Researcher: How does an antibody hold a surface built mostly from loops, where arginines and a histidine sit among acids, exposed backbone offers hydrogen bonds, and greasy footholds are few? The target is an RNA ligase domain-containing protein, perhaps only one domain of it.

Target: MSDEFVAFPKIARLSRQVIVTEKIDGTNACIAIDEQGQIRAGSRSQWLTVEHDNYGFAVWVAANHNALLELGVGTHHGEWFGHRIGKRQYGLNERRFALFNTSRWNAENRPACCEVVPVLYDGVFDTAKIDAFLEDLRLNGSRMVAGFMQPEGVIIYHTAANIFFKKTMPNDGAKGKT

Researcher: The binder is an antibody Fv, a VH paired with a VL, each numbered sequentially along the chain as shown.

Starting design: VH: EVKLEESGGGLVQPGGSMKLSCAASGFNLRYFPMDWVRQSPEKGLEWVAEIDSPGNNYAIHYAESVKGRFTVSRDDSKSSVYLQMNSLRAEDTGIYYCSGYGLAYWGQGTLVTVSA VL: QVVLTQSPGIMSASPGEKVTITCSASSSVYNVYWFQQKPGTSPKLWIYSNSNLASGVPARFRGSGSGTSYSLTISRMEAEDAATYYCQQNYNDVITFGGGTKLEIK

Computed backbone of the complex, before any changes:
Amino acid sequence: MSDEFVAFPKIARLSRQVIVTEKIDGTNACIAIDEQGQIRAGSRSQWLTVEHDNYGFAVWVAANHNALLELGVGTHHGEWFGHRIGKRQYGLNERRFALFNTSRWNAENRPACCEVVPVLYDGVFDTAKIDAFLEDLRLNGSRMVAGFMQPEGVIIYHTAANIFFKKTMPNDGAKGKT
Amino acid sequence: EVKLEESGGGLVQPGGSMKLSCAASGFNLRYFPMDWVRQSPEKGLEWVAEIDSPGNNYAIHYAESVKGRFTVSRDDSKSSVYLQMNSLRAEDTGIYYCSGYGLAYWGQGTLVTVSA
Amino acid sequence: QVVLTQSPGIMSASPGEKVTITCSASSSVYNVYWFQQKPGTSPKLWIYSNSNLASGVPARFRGSGSGTSYSLTISRMEAEDAATYYCQQNYNDVITFGGGTKLEIK
């Protein structure tokens, strides 16, 4: 599915603060932790179990239960990606979970079993900077999976409006129709 | 300790059939994709087939060289994976390994010889 | 499908020597896995996702590379490192292996 860039609405707020991350080609997933320390795995639309799973995510959550408690109480969203998931699959034999909340998580404080989506830019909205980061991805490859030269694009989060936009790679002339 | 033990190999004539088994212990294979990989002097290591867990509807993939002739299956209640090989050819000769957990675990292999 | 060509096919090294084994891909791959195999045994996962050592693998091993060119390096050869090493890739739903490099101790 190809999505066109949608300009940030100016009307709601004067602030133009954005966070730009690499868009990861996988499936949306979440980890919910209650006050009793019980953990549930979820997809975009439903709760998962090891019997009714999505690419082994619930199994992975169960296997990493103790490490995942480090996330704390709440629902933690991310991308489940890798082997046999989505189009890119990143050449991986395994599957990985990348947390979306980059204001809370980074490479130093995330649970060891989790990844974090790469932050490309955190600052005032600037179309030229966003386009430069997209071009950097095209030229230098994925920051999520080093050496992967077909990254999907970026996610642009407008913090004040709480709106997400995506922009996929421009000028991918080797791709046929999607 | 994770162990994978293949069995069922032996001598078979071209055109014949054979079924390989892989028994797992030390982990619950029900939750993981499982692979068959073979090895011969002529072709080296060659991936053959993969069967995913029930959580991914037992999704199956085959190498092109074996499509239509081989069938991979699993019986999670017996902690086992199987490879049914039909219409065998001389080029199918080799040691067949069961592998799991992203090719992290390997069995000892079972020899299949296809010869007149 | 992607063809992986390993070089050299056979090599010898003395204890303490630096060893480099290469894996060249016919088209870009993105994650290369390395396996060690000794005579009479099955392959063992040695390096995963280009550069990560599998459990129990000595720190003298290193994996590196990108695009079509990957390598396994042993900083100081040990007698126990004598084995055949295979690279493996998993792009476009098809798993392929290199032809192997037999590393012998002098």

Modeller: One caution first: every structure here, and every gain, loss or tie, is a computed estimate, not a measurement. The starting design is the first baseline, and a swap is carried forward only if it is predicted to improve on the baseline of the moment.

Researcher: The first step makes two swaps, G55Y in CDR-H2 of VH and Q88I in CDR-L3 of VL. Is the double variant a stronger binder than the baseline?

Modeller: No, it is predicted to be much weaker, so the baseline stays. VH Gly55 lies lightly against target Asp53, Asn54 and Tyr55, while VL Gln88 hydrogen-bonds to target Asn93. In the variant, neither new side chain can be placed reliably. Tyrosine may be too bulky where glycine had no side chain, and isoleucine cannot replace glutamine's hydrogen bond. The step doesn't show which swap does the harm.

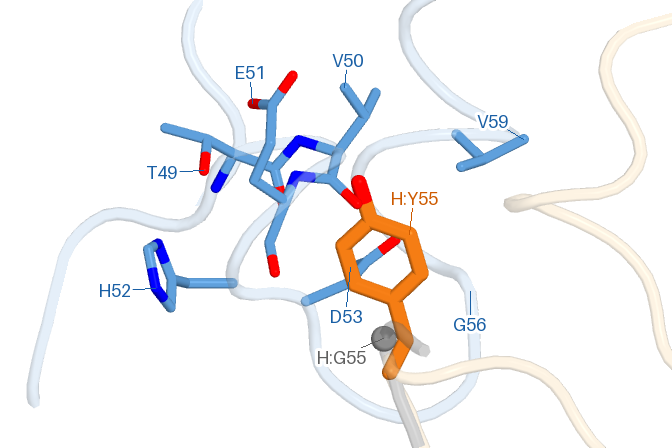
VH G55Y, laid onto the earlier design's pose, near target Val50, Glu51, His52 and Asp53. Here and below, any dashes link polar atoms that lie close in one sampled model; the text goes by what most predictions agree on, which may be fewer bonds.

Researcher: Next is Y33R in CDR-L1 of VL, close to an acid on the target. Tighter, looser, or the same?

Modeller: Much looser, by prediction, and the baseline is unchanged. VL Tyr33 rests against target Leu92 and Asn93, and its side chain hydrogen-bonds to the backbone of Asn93 and to Glu94. The arginine has no dependable modelled position. A positive charge might be expected to suit Glu94, but it probably doesn't make up for the lost aromatic ring and its hydrogen bonds.

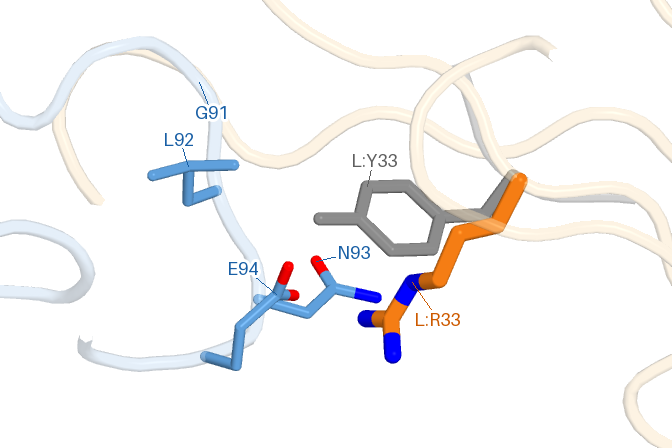
VL Y33R, laid onto the earlier design's pose, beside target Gly91, Leu92, Asn93 and Glu94.

Researcher: The same position then takes a slimmer positive side chain, Y33K in VL. Does this variant bind the target less or more avidly than the baseline?

Modeller: Far less avidly, the model predicts, so Tyr33 remains. The contacts at stake are the same: the ring against Leu92 and Asn93, and the hydrogen bonds to Asn93 and Glu94. Lysine can't be placed with confidence either. It is also positive and also lacks a ring, so the likely reason is the same.

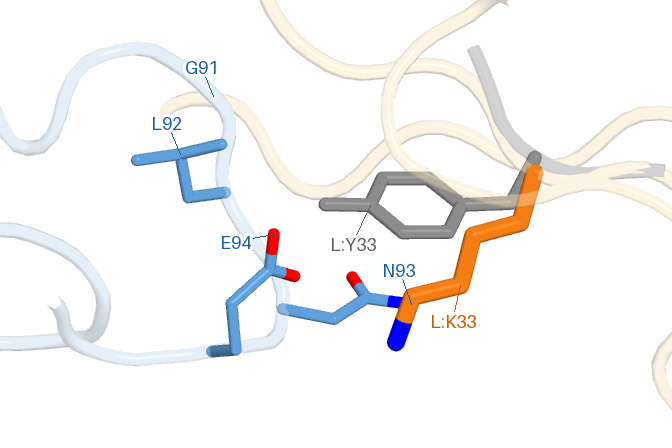
VL Y33K, laid onto the earlier design's pose, beside target Gly91, Leu92, Asn93 and Glu94.

Researcher: Back to CDR-H2, with a smaller side chain this time: G55T in VH, alone. Is it correct to say that it outperforms the baseline?

Modeller: Incorrect; predicted performance is on par, and the baseline keeps its glycine. Gly55 only grazes Asp53, Asn54 and Tyr55, whereas Thr55 settles against target Asp53. A modest side chain seems to fit here, but the added contact brings no predicted gain.

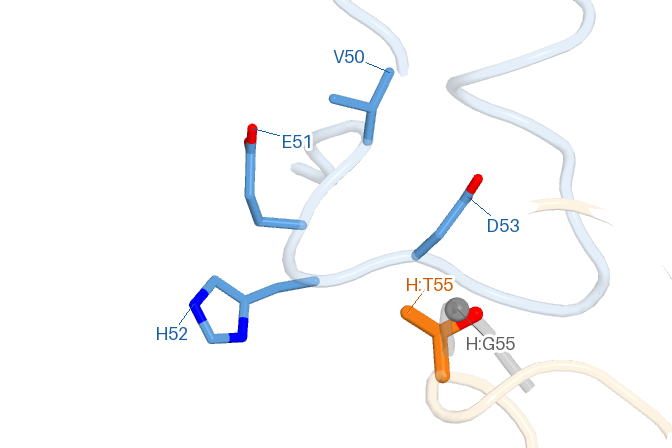
VH G55T near target Val50, Glu51, His52 and Asp53.

Researcher: Another pair: N28Y in CDR-H1 of VH, and D93N in CDR-L3 of VL. Is this variant the stronger binder?

Modeller: Yes, predicted stronger, and both swaps enter the baseline. VH Asn28 has no lasting contact with the target, while Tyr28 lies against target Val50. VL Asp93 forms a salt bridge and a backbone hydrogen bond with target Arg84, plus a hydrogen bond to Gln89. Asn93 gives up the salt bridge but still touches Arg84 and Gln89, and still hydrogen-bonds to Gln89. The backbone of VH Tyr31 also gains a hydrogen bond to target Arg95. The new aromatic contact may outweigh the lost charge pair, though the swaps aren't separated.

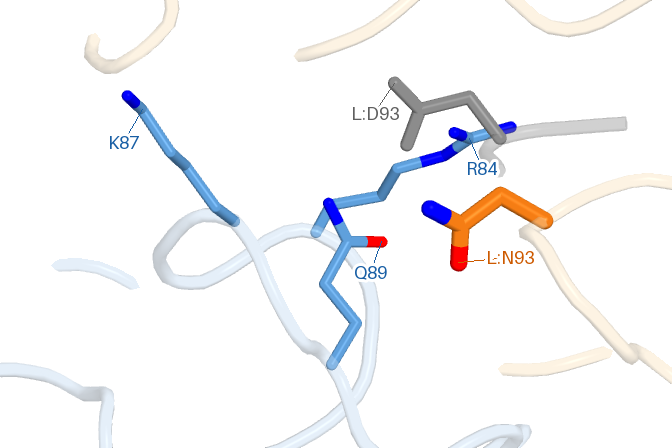
VL D93N near target Arg84, Lys87 and Gln89.

Researcher: Still in CDR-L3, N90L in VL trades a polar side chain for a greasy one. What is the verdict: tighter, looser, or the same?

Modeller: Tighter, in the prediction, so Leu90 joins the baseline. That is instructive, because Asn90 hydrogen-bonds to target His83 and Asn93 and to the backbone of Leu92, and leucine loses all three. It keeps the contact with target Gly91, and VL Asn31 gains a side-chain hydrogen bond to Gly91's backbone. Leucine's larger side chain may simply suit this spot better, but the contacts alone don't settle it.

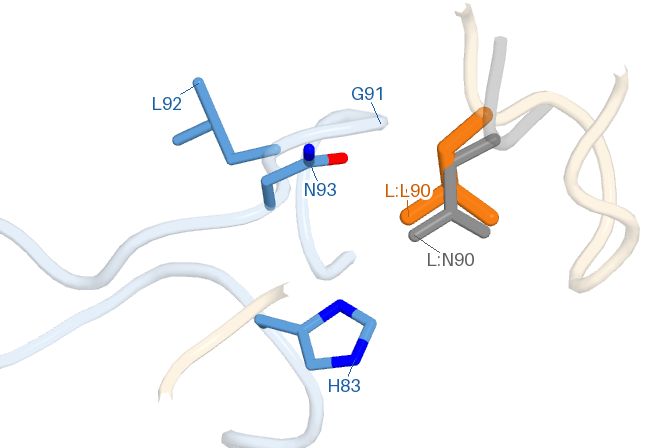
VL N90L near target His83, Gly91, Leu92 and Asn93.

Researcher: The next step joins G102E in CDR-H3 of VH with N31G in CDR-L1 of VL. Less avid or more avid than the baseline?

Modeller: Much less avid, as modelled, and neither swap is kept. The backbone of VH Gly102 hydrogen-bonds to target Asn93, and the side chain of VL Asn31 hydrogen-bonds to the backbone of Tyr90 and Gly91. Neither replacement has a trustworthy position. Glutamate brings bulk and charge where there was no side chain, and glycine cannot make asparagine's side-chain hydrogen bonds. Either could be responsible.

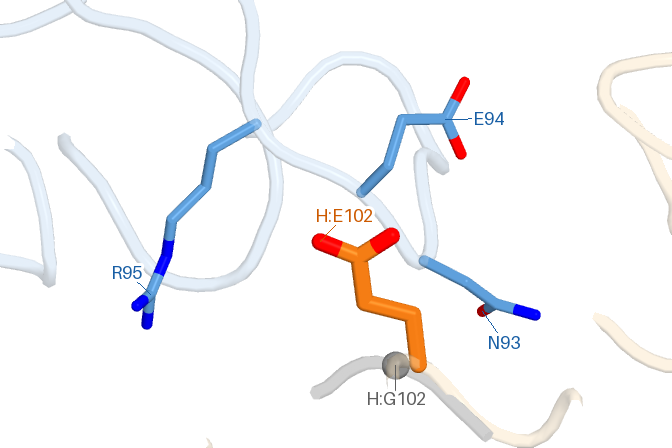
VH G102E near target Asn93, Glu94 and Arg95.

Researcher: One residue earlier in CDR-H3, Y101M in VH replaces an aromatic ring with a flexible, nonpolar chain. Does it outperform the baseline?

Modeller: Correct, it is predicted to outperform it, and Met101 is carried forward. The contacts don't say why. Tyr101 has only a glancing touch on target Val59, and Met101 has no lasting contact with the target at all.

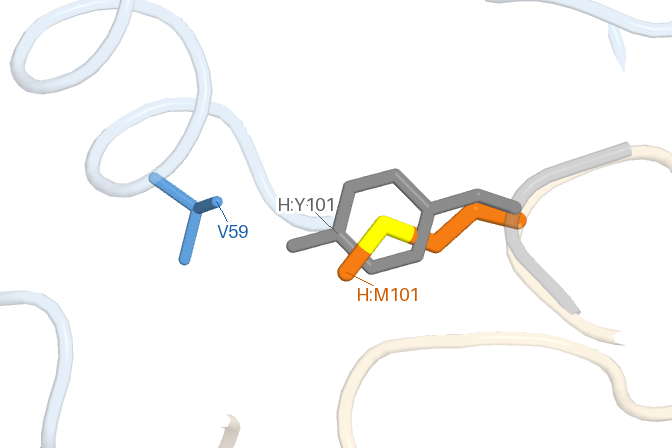
VH Y101M near target Val59.

Researcher: VL position 90 comes up again, now as L90R. Is arginine stronger here than the leucine in the baseline?

Modeller: No, the two are predicted to be equivalent, so leucine stays. Leu90 touches only Gly91. Arg90 touches Gly91 and His83 and hydrogen-bonds to His83 and Asn93. Elsewhere, VH Asp52 gains a salt bridge with target Arg84, while VH Asn56 loses its hydrogen bond to target Tyr55. More contacts, then, but no predicted gain. Both leucine and arginine are larger than the original asparagine, which fits the idea that size helps here.

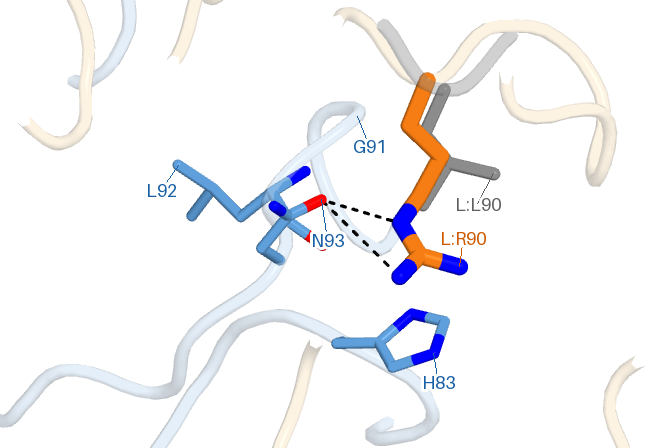
VL L90R near target His83, Gly91, Leu92 and Asn93.

Researcher: Now N31A in VL, which changes Asn31 by itself. Tighter, looser, or the same?

Modeller: Looser, by prediction, and the baseline holds. Asn31's side chain hydrogen-bonds to the backbone of target Tyr90 and Gly91. Ala31 merely brushes Gly91 and Leu92, and a new contact between VL Tyr30 and Gly91 doesn't make up the difference. The likely cost is the lost hydrogen bonding, since alanine's side chain can't offer any.

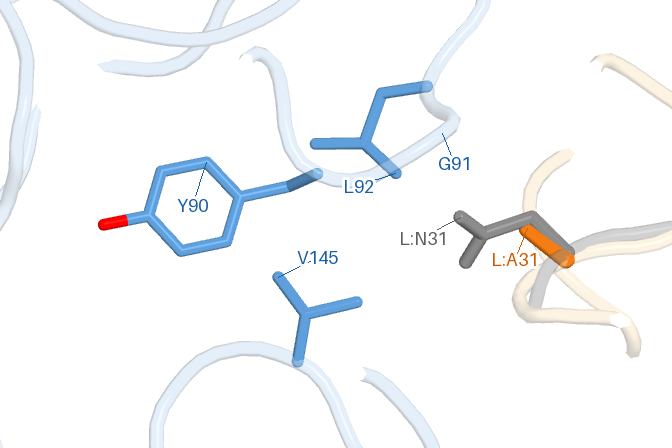
VL N31A near target Tyr90, Gly91, Leu92 and Val145.

Researcher: Two VH swaps come together next, Y31D in CDR-H1 and E50W in CDR-H2. How avidly does this variant bind, compared with the baseline?

Modeller: Far less avidly, according to the model, so both original residues remain. Tyr31 lies against target Glu51, His52 and Asp53, and its side chain hydrogen-bonds to the backbone of Glu51 and Asp53. Asp31 keeps the backbone hydrogen bond to Arg95 but places a negative charge close to Asp53. Glu50 has a hydrogen bond to His83 and a salt bridge with Arg84, while Trp50 only rests against Arg84. Charge is a plausible problem at both positions: repulsion at one, a lost pairing at the other. Their shares can't be divided.

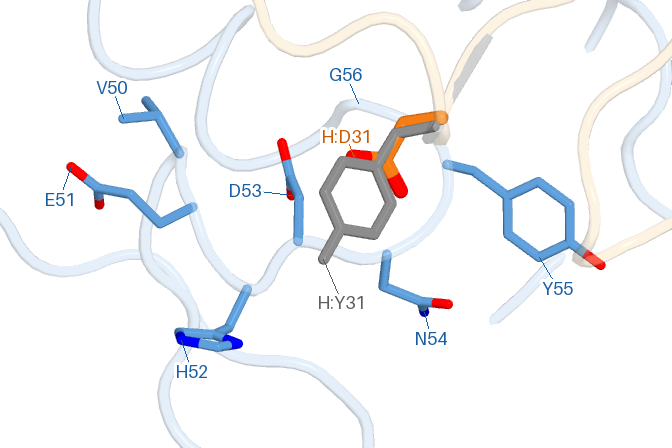
VH Y31D near target Val50, Glu51, His52 and Asp53.

Researcher: Y30F in CDR-L1 of VL removes just a hydroxyl. Does it outperform the baseline?

Modeller: Incorrect; it is predicted to perform on par, and Tyr30 stays. Both side chains lie against target Gly147 and Phe148. The aromatic ring is probably what matters, with the hydroxyl adding little.

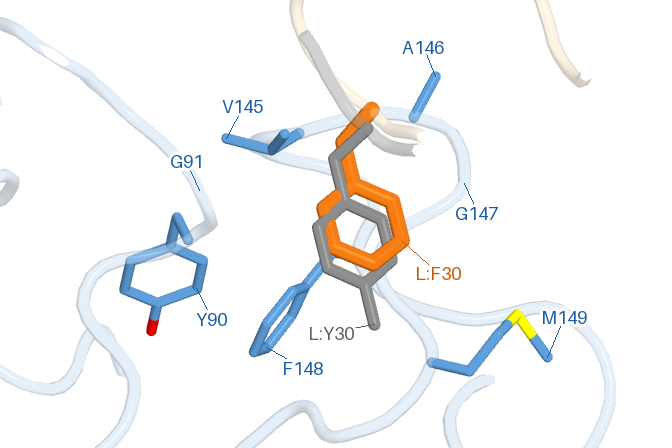
VL Y30F near target Gly147, Phe148 and Met149.

Researcher: What about D52H in CDR-H2 of VH, facing an arginine? Is it a stronger binder?

Modeller: No, it is predicted to be much weaker, and Asp52 stays. Asp52 sits against target Arg84. His52 does too, and even adds a hydrogen bond. Elsewhere, VH Asn56 loses its hydrogen bond to Tyr55 and VL Asn31 loses the one to Gly91's backbone, while the backbone of VH Gly55 gains one to Tyr55. The likeliest reason is that histidine lacks aspartate's negative charge beside an arginine.

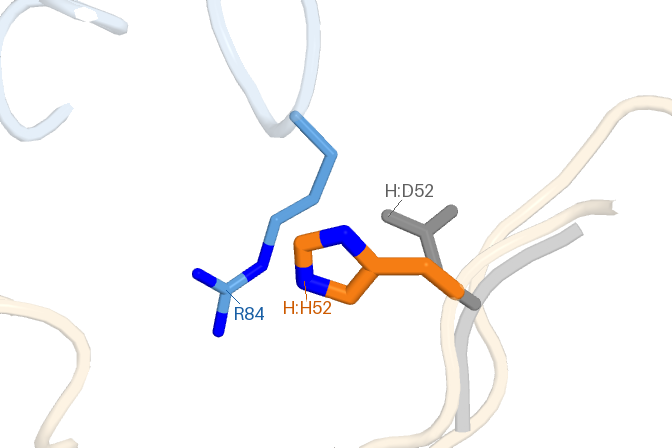
VH D52H near target Arg84.

Researcher: Y28T in VH and N93D in VL revisit two earlier positions together. Tighter, looser, or the same?

Modeller: Much looser, the prediction says, so the baseline keeps Tyr28 and Asn93. Tyr28 lies against target Val50 and Glu51, while Thr28 has no lasting contact. VH Tyr31 also loses its contact and hydrogen bond with Glu51. Asp93, for its part, regains the salt bridge and backbone hydrogen bond to Arg84 and a hydrogen bond to Gln89, where Asn93 has one hydrogen bond to Arg84. Losing the aromatic ring may cost more than the charge pair returns, but again the swaps come as a pair.

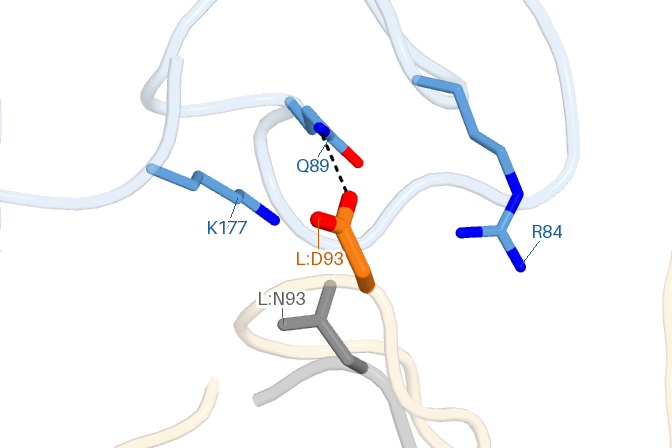
VL N93D near target Arg84, Gln89 and Lys177.

Researcher: Which design stands as the overall best?

Modeller: The baseline set by Y101M. It carries N28Y and Y101M in VH, with N90L and D93N in VL, and is predicted to bind far better than the starting design.

Final design: VH: EVKLEESGGGLVQPGGSMKLSCAASGFYLRYFPMDWVRQSPEKGLEWVAEIDSPGNNYAIHYAESVKGRFTVSRDDSKSSVYLQMNSLRAEDTGIYYCSGMGLAYWGQGTLVTVSA VL: QVVLTQSPGIMSASPGEKVTITCSASSSVYNVYWFQQKPGTSPKLWIYSNSNLASGVPARFRGSGSGTSYSLTISRMEAEDAATYYCQQLYNNVITFGGGTKLEIK

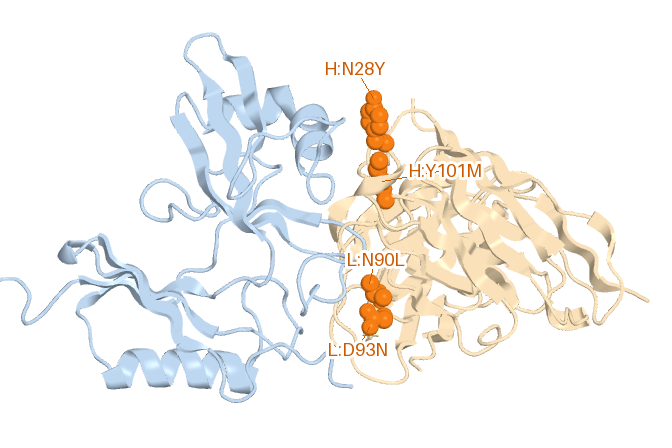
The whole final complex, with the target in pale blue, the binder in pale orange, and the side chains that differ from the start as orange spheres.

Researcher: So what does this target want from a binder?

Modeller: The predictions favor an aromatic, hydrogen-bonding tyrosine at VL 33, against Asn93 and Glu94; lysine and arginine both fail there by a wide margin. They favor asparagine at VL 31, whose side chain reaches the backbone of Tyr90 and Gly91, and an aromatic ring at VL 30, against Gly147 and Phe148. At VH 52 they favor a negative charge facing Arg84.

Researcher: And where the evidence is less clean?

Modeller: Tyrosine at VH 28 with asparagine at VL 93 is favored as a pair, over both asparagine with aspartate and threonine with aspartate. Tyr31 and Glu50 in VH look worth keeping, as do Gly102 in VH and Gln88 in VL, but their swaps were only tried in pairs. VL 90 accepts leucine or arginine, and leucine is predicted to beat asparagine. VH 101 prefers methionine to tyrosine for no visible reason. VH 55 tolerates threonine, while tyrosine there is suspect.

Researcher: What should a designer avoid?

Modeller: Positive charge in place of Tyr33, loss of the negative charge at VH 52, and, more tentatively, an acid near Asp53 or bulk at VH 102. Nor should contacts simply be counted: Arg90 makes more of them than Leu90, with no predicted advantage.